Biochemist: What chemical problem does this site on the ribosomal processing cysteine protease Prp, from Lactobacillaceae, pose for a nanobody?

Structural biologist: The surface is mostly beta strand, with hydrophobic side chains beside carboxylates and amides. A binder has to cover the greasy patches while finding partners for the polar groups it removes from water. All structures and binding effects here are computed estimates, untested by experiment.

Biochemist: The target sequence is: MIHANIIRNGKVIEGFDITGHAGFAKAGEDIVCAAVSVLAINTINTLEKLLKQKFELVEDQKNGGLLQVALSDEGRNNPAVQLILSSLELGLRDVEQSYPKYIKTNIN

The starting nanobody is: EVQLVESGGGVVQPGGSLRLSCAASGFTSSRGIMYWYRQAAGIERELIARIFHRGIASYVDSVKGRFTISRDNSENTMYLQMNSLRAEDTGLYYCAKRDLLSSSGSEEIWGQGTLVTVSS

The two are predicted to dock like this:
């Protein structure tokens, strides 16, 4: 199961993390892993290449994978950054709605 | 087994300082987000600060500018430097860490707490 966590302080998104990409042998998980990976990668590229943001990025393929993003103060106060991360949350919840056995999206 | 142990609590006068420590052990990954919460008598436990793996931190307004959270990933330890302490900072201080590689992926593991008393 993939776990996506949106890290908030009140209404402000401060970052996100995604874990649990292991299990490519199971039907349905490969599709969900691909969908989540595209959403996350597109979000990271948008933040970096289009919005020119600096942020903390941690990636670790051990123990089922980890992707973690933490926004700087600039990103937390940037409305375009907040919209892009809200769009990520929306996309992850839509994937969860279609595949509730394979992904869970949490607010932390 | 997964364990968090807080230390550094005590009695201090208003305007004083304390440094809390939180030692983490038994976690599958050292990369979890770590948190400080506090609980005053008769009040819900409140989040006061969080720190991401590489040190980006955030604070609630009531402690911003007075408290500093930090972490030492090589020692699996988190700290809370509390300056300019006020009577309303009195309470039981808990550390928490999210176990990113647990089956739930979102579960926070809690310590037992360390007491901070600010009194003249």
């Amino acid at each position: 199961m993939i776990h996506a966590n949106i890290i908030r302080n009140g209404k402000v998104i401060e970052g996100f993390d995604i874990t649990g990409h292991a299990g490519f042998a199971k039907a349905g998980e490969d599709i969900v892993c691909a969908a989540v990976s595209v959403l996350a990668i597109n979000t990271i590229n948008t933040l970096e290449k289009l919005l020119k943001q600096k942020f903390e990025l941690v990636e670790d393929q051990k123990n089922g994978g980890l992707l973690q993003v933490a926004l700087s103060d600039e990103g937390r106060n940037n409305p375009a950054v907040q919209l892009i991360l809200s769009s990520l949350e929306l996309g992850l919840r839509d994937v969860e709605q279609s595949y509730p056995k394979y992904i869970k999206t949490n607010i932390n | 087994e997964v364990q968090l142990v807080e230390s550094g609590g005590g009695v201090v006068q208003p305007g004083g300082s304390l440094r809390l420590s939180c030692a983490a052990s038994g976690f599958t990954s050292s990369r979890g987000i770590m948190y400080w919460y506090r609980q005053a008598a008769g009040i819900e436990r409140e989040l006061i600060a969080r720190i991401f793996h590489r040190g980006i931190a955030s604070y609630v307004d009531s402690v911003k500018g007075r408290f500093t959270i930090s972490r030492d990933n090589s020692e699996n330890t988190m700290y809370l430097q509390m300056n300019s302490l006020r009577a309303e900072d009195t309470g039981l201080y808990y550390c928490a860490k999210r176990d990113l590689l647990s089956s739930s992926g979102s579960e926070e593991i809690w310590g037992q707490g360390t007491l901070v008393t600010v009194s003249s």

Numbering is sequential along each chain, with no antibody scheme. Does Ser104Tyr, in the binder's CDR3 loop, cost any binding?

Structural biologist: Yes, predicted binding falls. Ser104 makes a backbone hydrogen bond to target His3, whereas tyrosine only grazes it, and binder Ser106 stops resting against target Asn106. The ring may be too bulky here. The start remains the working design.

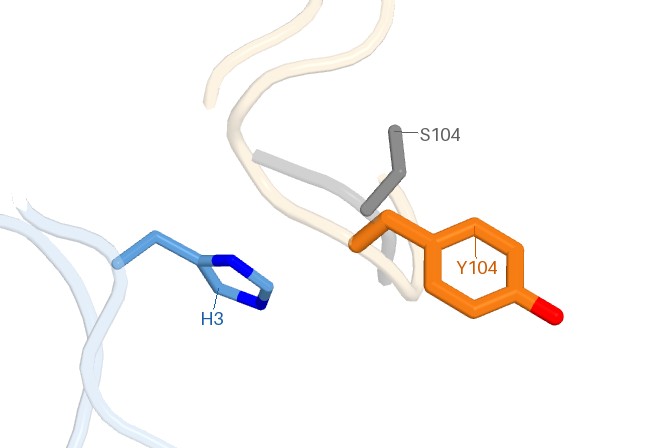
Ser104Tyr beside target His3, with the old side chain gray, the new one orange and the target blue. In every panel, a dashed line is a polar contact in that particular model; some don't hold up in repeat predictions, and the text doesn't count them.

Biochemist: Does Ser104Thr give the target a stronger partner?

Structural biologist: No, an equivalent one in the model. Threonine, much closer to serine in size, preserves the backbone bond to target His3 and adds nothing. Serine stays.

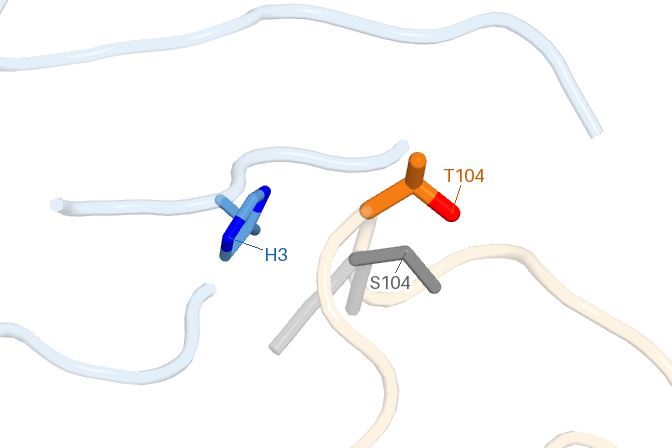
Ser104Thr beside target His3.

Biochemist: How does Glu108Lys, also in CDR3, affect the bound state?

Structural biologist: It is predicted to stabilise it, so this becomes the working design. Glutamate has no steady partner, while lysine donates a hydrogen bond to Asn108, the last residue of the target chain. That gain apparently outweighs losing the bond between binder Ser104 and target His3.

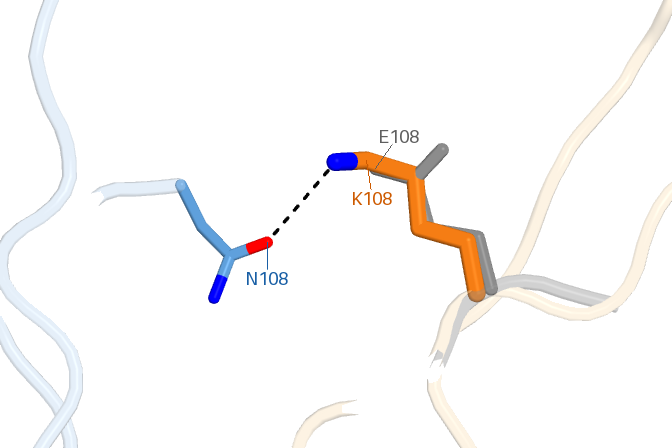
Glu108Lys beside target Asn108.

Biochemist: With Lys108 in place, is Ser104Asp beneficial for engagement?

Structural biologist: No, it is computed to be inconsequential. Ser104 now lacks a steady contact, and aspartate only brushes target His3, so the charge seems to find little use. The swap is left out.

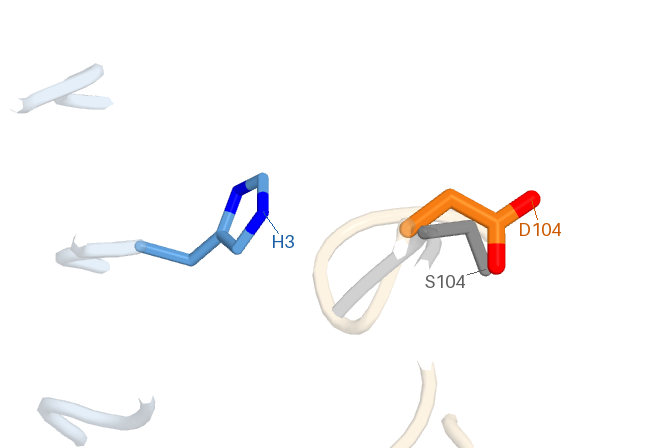
Ser104Asp beside target His3.

Biochemist: After Arg54Ile in CDR2, does the binder attach better?

Structural biologist: No, it is expected to attach less well. Arginine lies against target Glu56 and Val58 and makes a backbone hydrogen bond to Glu56. Isoleucine retains only the Glu56 packing, and binder His53 also loses target Val58. A shorter, branched side chain probably fits this stretch poorly.

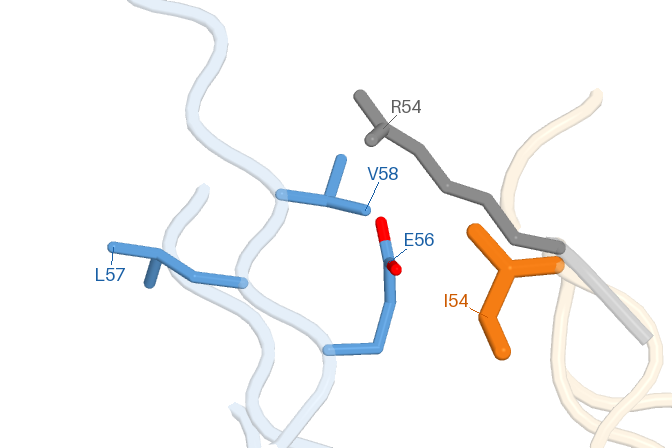
Arg54Ile with target Glu56, Leu57 and Val58.

Biochemist: Does Ser103Pro in CDR3 cost anything?

Structural biologist: No cost; modelled binding holds. Serine hardly reaches target His3, while the proline design forms a backbone hydrogen bond to it. That extra bond brings no evident advantage, and Ser103 stays.

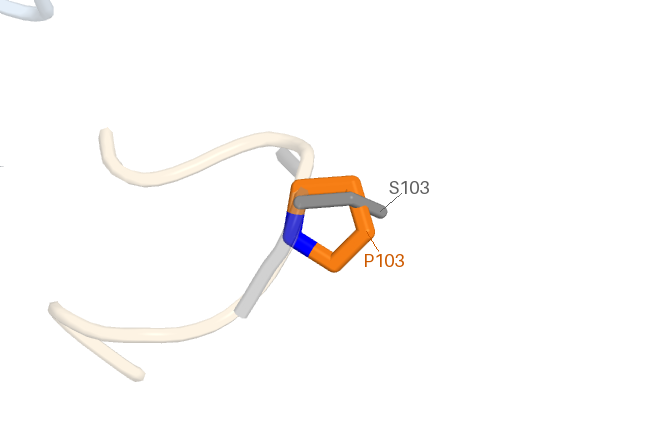
Ser103Pro, with no target residue close enough to draw.

Biochemist: Does Arg50Thr in CDR2 make a stronger partner?

Structural biologist: No, a far weaker one by prediction. Arginine covers target Ile7, forms a salt bridge with target Glu14, and hydrogen-bonds to the target backbone at Arg8 and Asn108. Threonine, short and neutral, merely skims Ile7 and Glu14. New contacts from binder Phe52 to target Gln68 and binder Tyr59 to target Asn9 evidently cannot compensate.

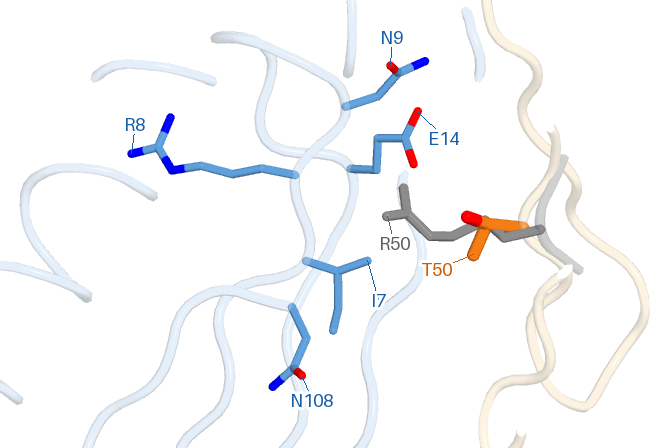
Arg50Thr with target Ile7, Arg8, Glu14 and Asn108.

Biochemist: What does Tyr59Leu in CDR2 do to the bound state?

Structural biologist: Its computed stability is essentially unaltered. Tyrosine only grazes target Asn9 and leucine has no lasting contact, so little seems at stake. The working design is unchanged.

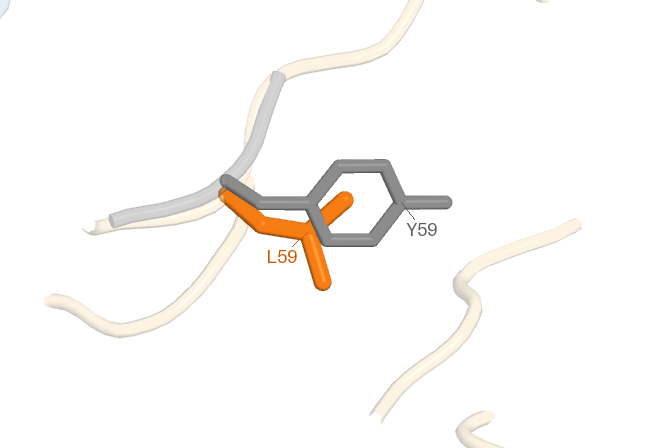
Tyr59Leu, with no target residue close enough to draw.

Biochemist: Can Phe52Trp in CDR2 be regarded as beneficial?

Structural biologist: Yes, the prediction is beneficial, and Trp52 joins Lys108 in the working design. Phenylalanine sits against target Ile7, Glu14 and Ala70; tryptophan keeps these and reaches target Gln68. The broader ring plausibly covers the strands better, although binder His53 loses its contact with target Val58.

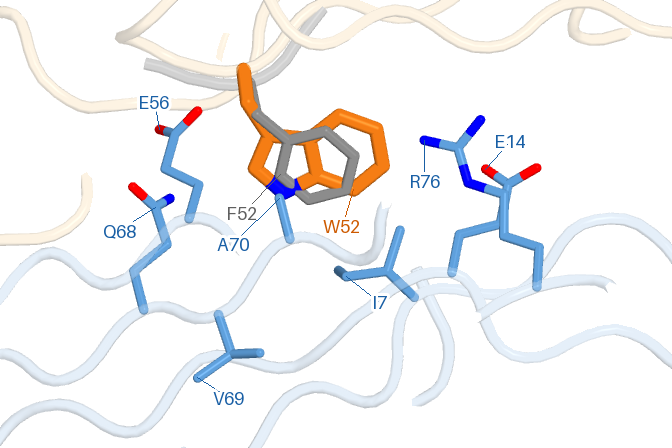
Phe52Trp with target Ile7, Glu14, Gln68 and Ala70.

Biochemist: Does the binder attach better after Arg31Ala in CDR1?

Structural biologist: No, about as before in the model. Alanine gives up a salt bridge to target Asp60 and packing against target Val58 and Leu66, keeping the backbone bond to target Gln68. The contacts do not explain why this costs so little. Arg31 stays.

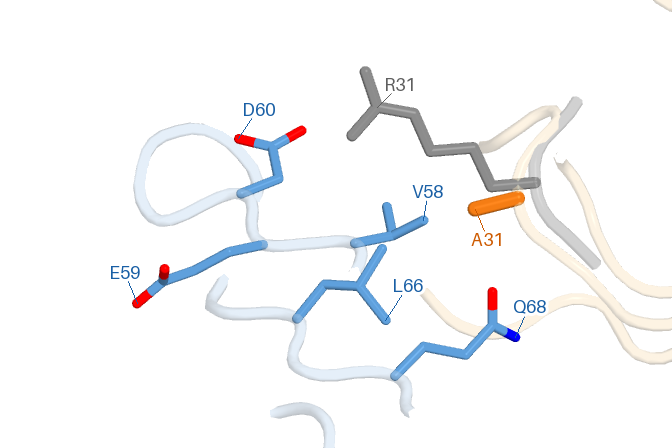
Arg31Ala with target Val58, Asp60, Leu66 and Gln68.

Biochemist: Is there a cost to Ser106Leu in CDR3?

Structural biologist: Yes, predicted binding drops. Serine hydrogen-bonds to target Asn5 and Asn106. Leucine leans on target His3 and Asn106, but its side chain cannot hydrogen-bond. Losing the hydroxyl seems to outweigh the added packing, including that of binder Arg31 on target Asp60.

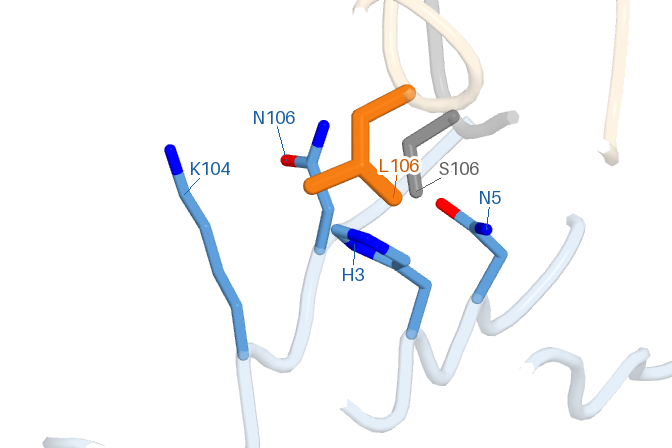
Ser106Leu with target His3, Asn5 and Asn106.

Biochemist: Does Gly55Phe in CDR2 offer the target a stronger partner?

Structural biologist: No, a much weaker one is predicted. Glycine scarcely meets target Glu56; phenylalanine presses against it, and the whole binder shifts. Contacts form elsewhere, but binder Arg50 leaves target Ile7, and binder Arg31 trades target Val58 and Gln68 for Asp17. There is probably no room for a ring in the original arrangement.

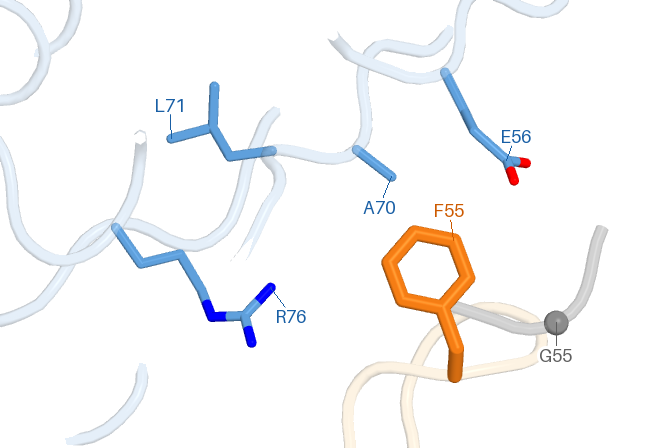
Gly55Phe with target Glu56, Ala70, Leu71 and Arg76.

Biochemist: How would you characterise the impact of Ser58Lys, in CDR2?

Structural biologist: The modelled bound state is greatly destabilised. Serine hydrogen-bonds to target Glu14. Lysine could in principle pair with that carboxylate, but this design cannot be placed reliably on the target, so its contacts are unknown. Excess length is one possible cause.

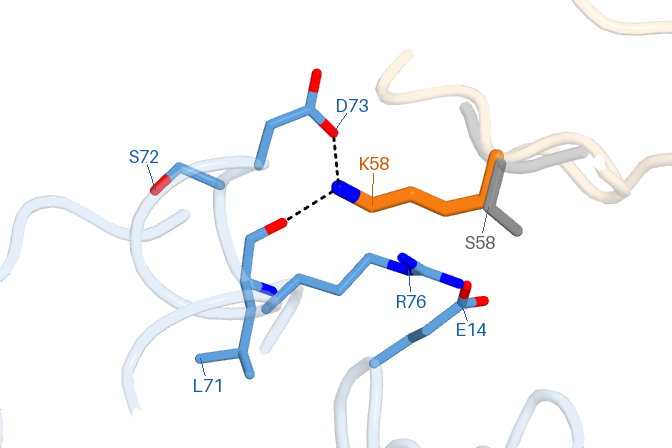
Ser58Lys with target Glu14, Asp73 and Arg76.

Biochemist: Is Arg50Leu beneficial for engagement?

Structural biologist: No, it is predicted to be severely detrimental, and no trustworthy binding geometry emerges. Leucine is hydrophobic enough for target Ile7, but cannot replace arginine's salt bridge to target Glu14 or its bonds to the target backbone. As with threonine, the missing reach and charge probably matter.

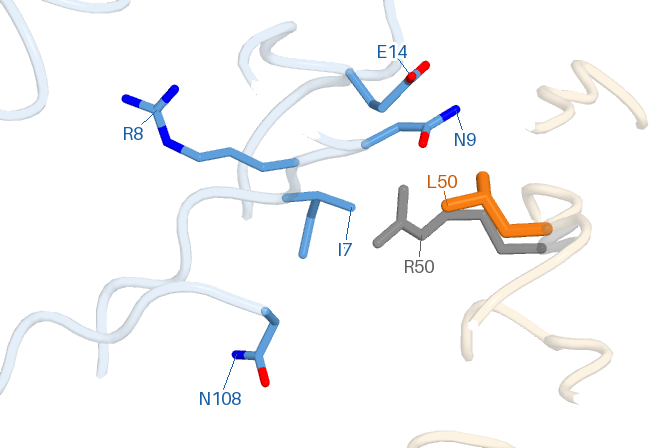
Arg50Leu with target Ile7, Arg8, Glu14 and Asn108.

Biochemist: After Ile56Thr in CDR2, does the binder attach better?

Structural biologist: Yes, it attaches better in the model, and Thr56 enters the working design. Threonine keeps isoleucine's packing against target Glu56 and Ala70 and adds side-chain and backbone hydrogen bonds to Glu56. Binder His53 also regains target Val58. A branched residue bearing a hydroxyl seems well matched to this partly acidic spot.

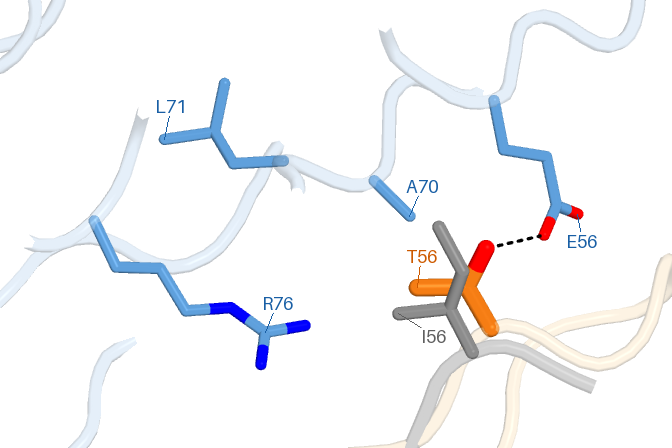
Ile56Thr with target Glu56, Ala70, Leu71 and Arg76.

Biochemist: Does Ser58Tyr cost any binding?

Structural biologist: Yes, the predicted loss is large. Tyrosine replaces serine's hydrogen bond to target Glu14 with packing, and bonds to target Asn9 instead. Binder Gly105 gains a backbone bond to target Asn5, but binder Arg50 and Lys108 lose their bonds to target Asn108, as does binder Ala57 to target Arg76. Together with lysine, this suggests the position needs a small residue.

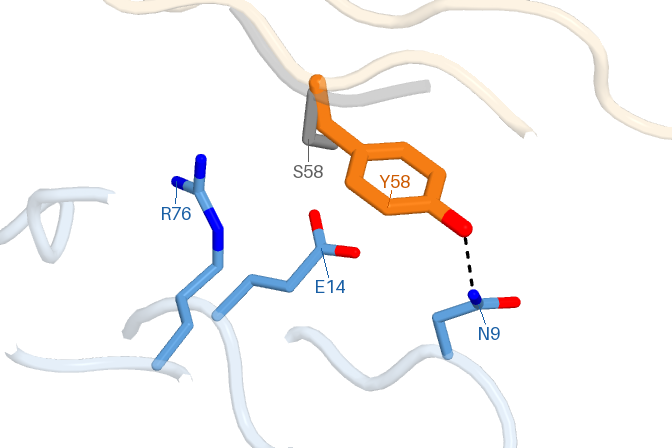
Ser58Tyr with target Asn9, Glu14 and Arg76.

Biochemist: With Thr56 present, does Ser106Leu make a stronger partner?

Structural biologist: No, the computed result is again a weaker one. Serine here hydrogen-bonds to target Asn106 and has a backbone bond to target Asn108. Leucine offers only packing against target His3 and Asn106, which again seems a poor exchange.

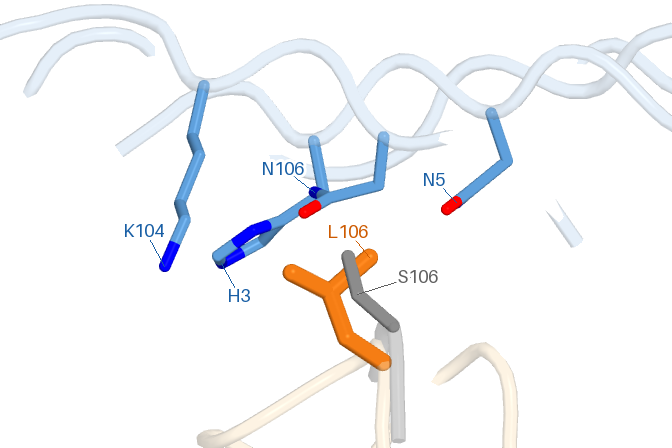
Ser106Leu in the Thr56 design, with target His3, Asn5 and Asn106.

Biochemist: Which design ranks highest overall?

Structural biologist: The one combining Phe52Trp, Ile56Thr and Glu108Lys. It is predicted to bind far better than the start, with a confidently modelled interface. Its sequence is: EVQLVESGGGVVQPGGSLRLSCAASGFTSSRGIMYWYRQAAGIERELIARIWHRGTASYVDSVKGRFTISRDNSENTMYLQMNSLRAEDTGLYYCAKRDLLSSSGSEKIWGQGTLVTVSS

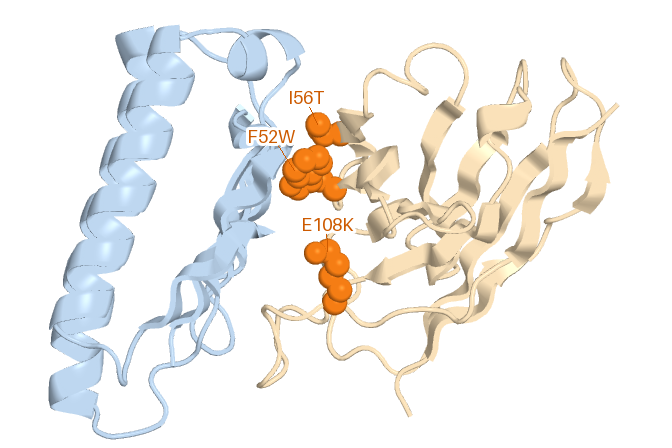
The final complex, with the target pale blue, the binder pale orange, and binder Trp52, Thr56 and Lys108 as orange spheres.

Biochemist: So what does this target want from a binder?

Structural biologist: The predictions favour an interface built on CDR2. Long, positive Arg50 and small, polar Ser58 both engage target Glu14, while a broad aromatic at binder position 52 covers target Ile7 and Ala70. Binder Arg54 and Thr56 combine packing with hydrogen bonds at target Glu56, with compact Gly55 between them. In CDR3, the models prefer the hydrogen-bond donors Ser106 and Lys108 facing the asparagines near the target's chain end.

Binder positions 31, 59 and 103 tolerate the swaps examined. The predictions argue against bulk at binder positions 55, 58 and 104, against shorter, neutral replacements for Arg50 or Arg54, and against trading the Ser106 hydroxyl for hydrophobic contact.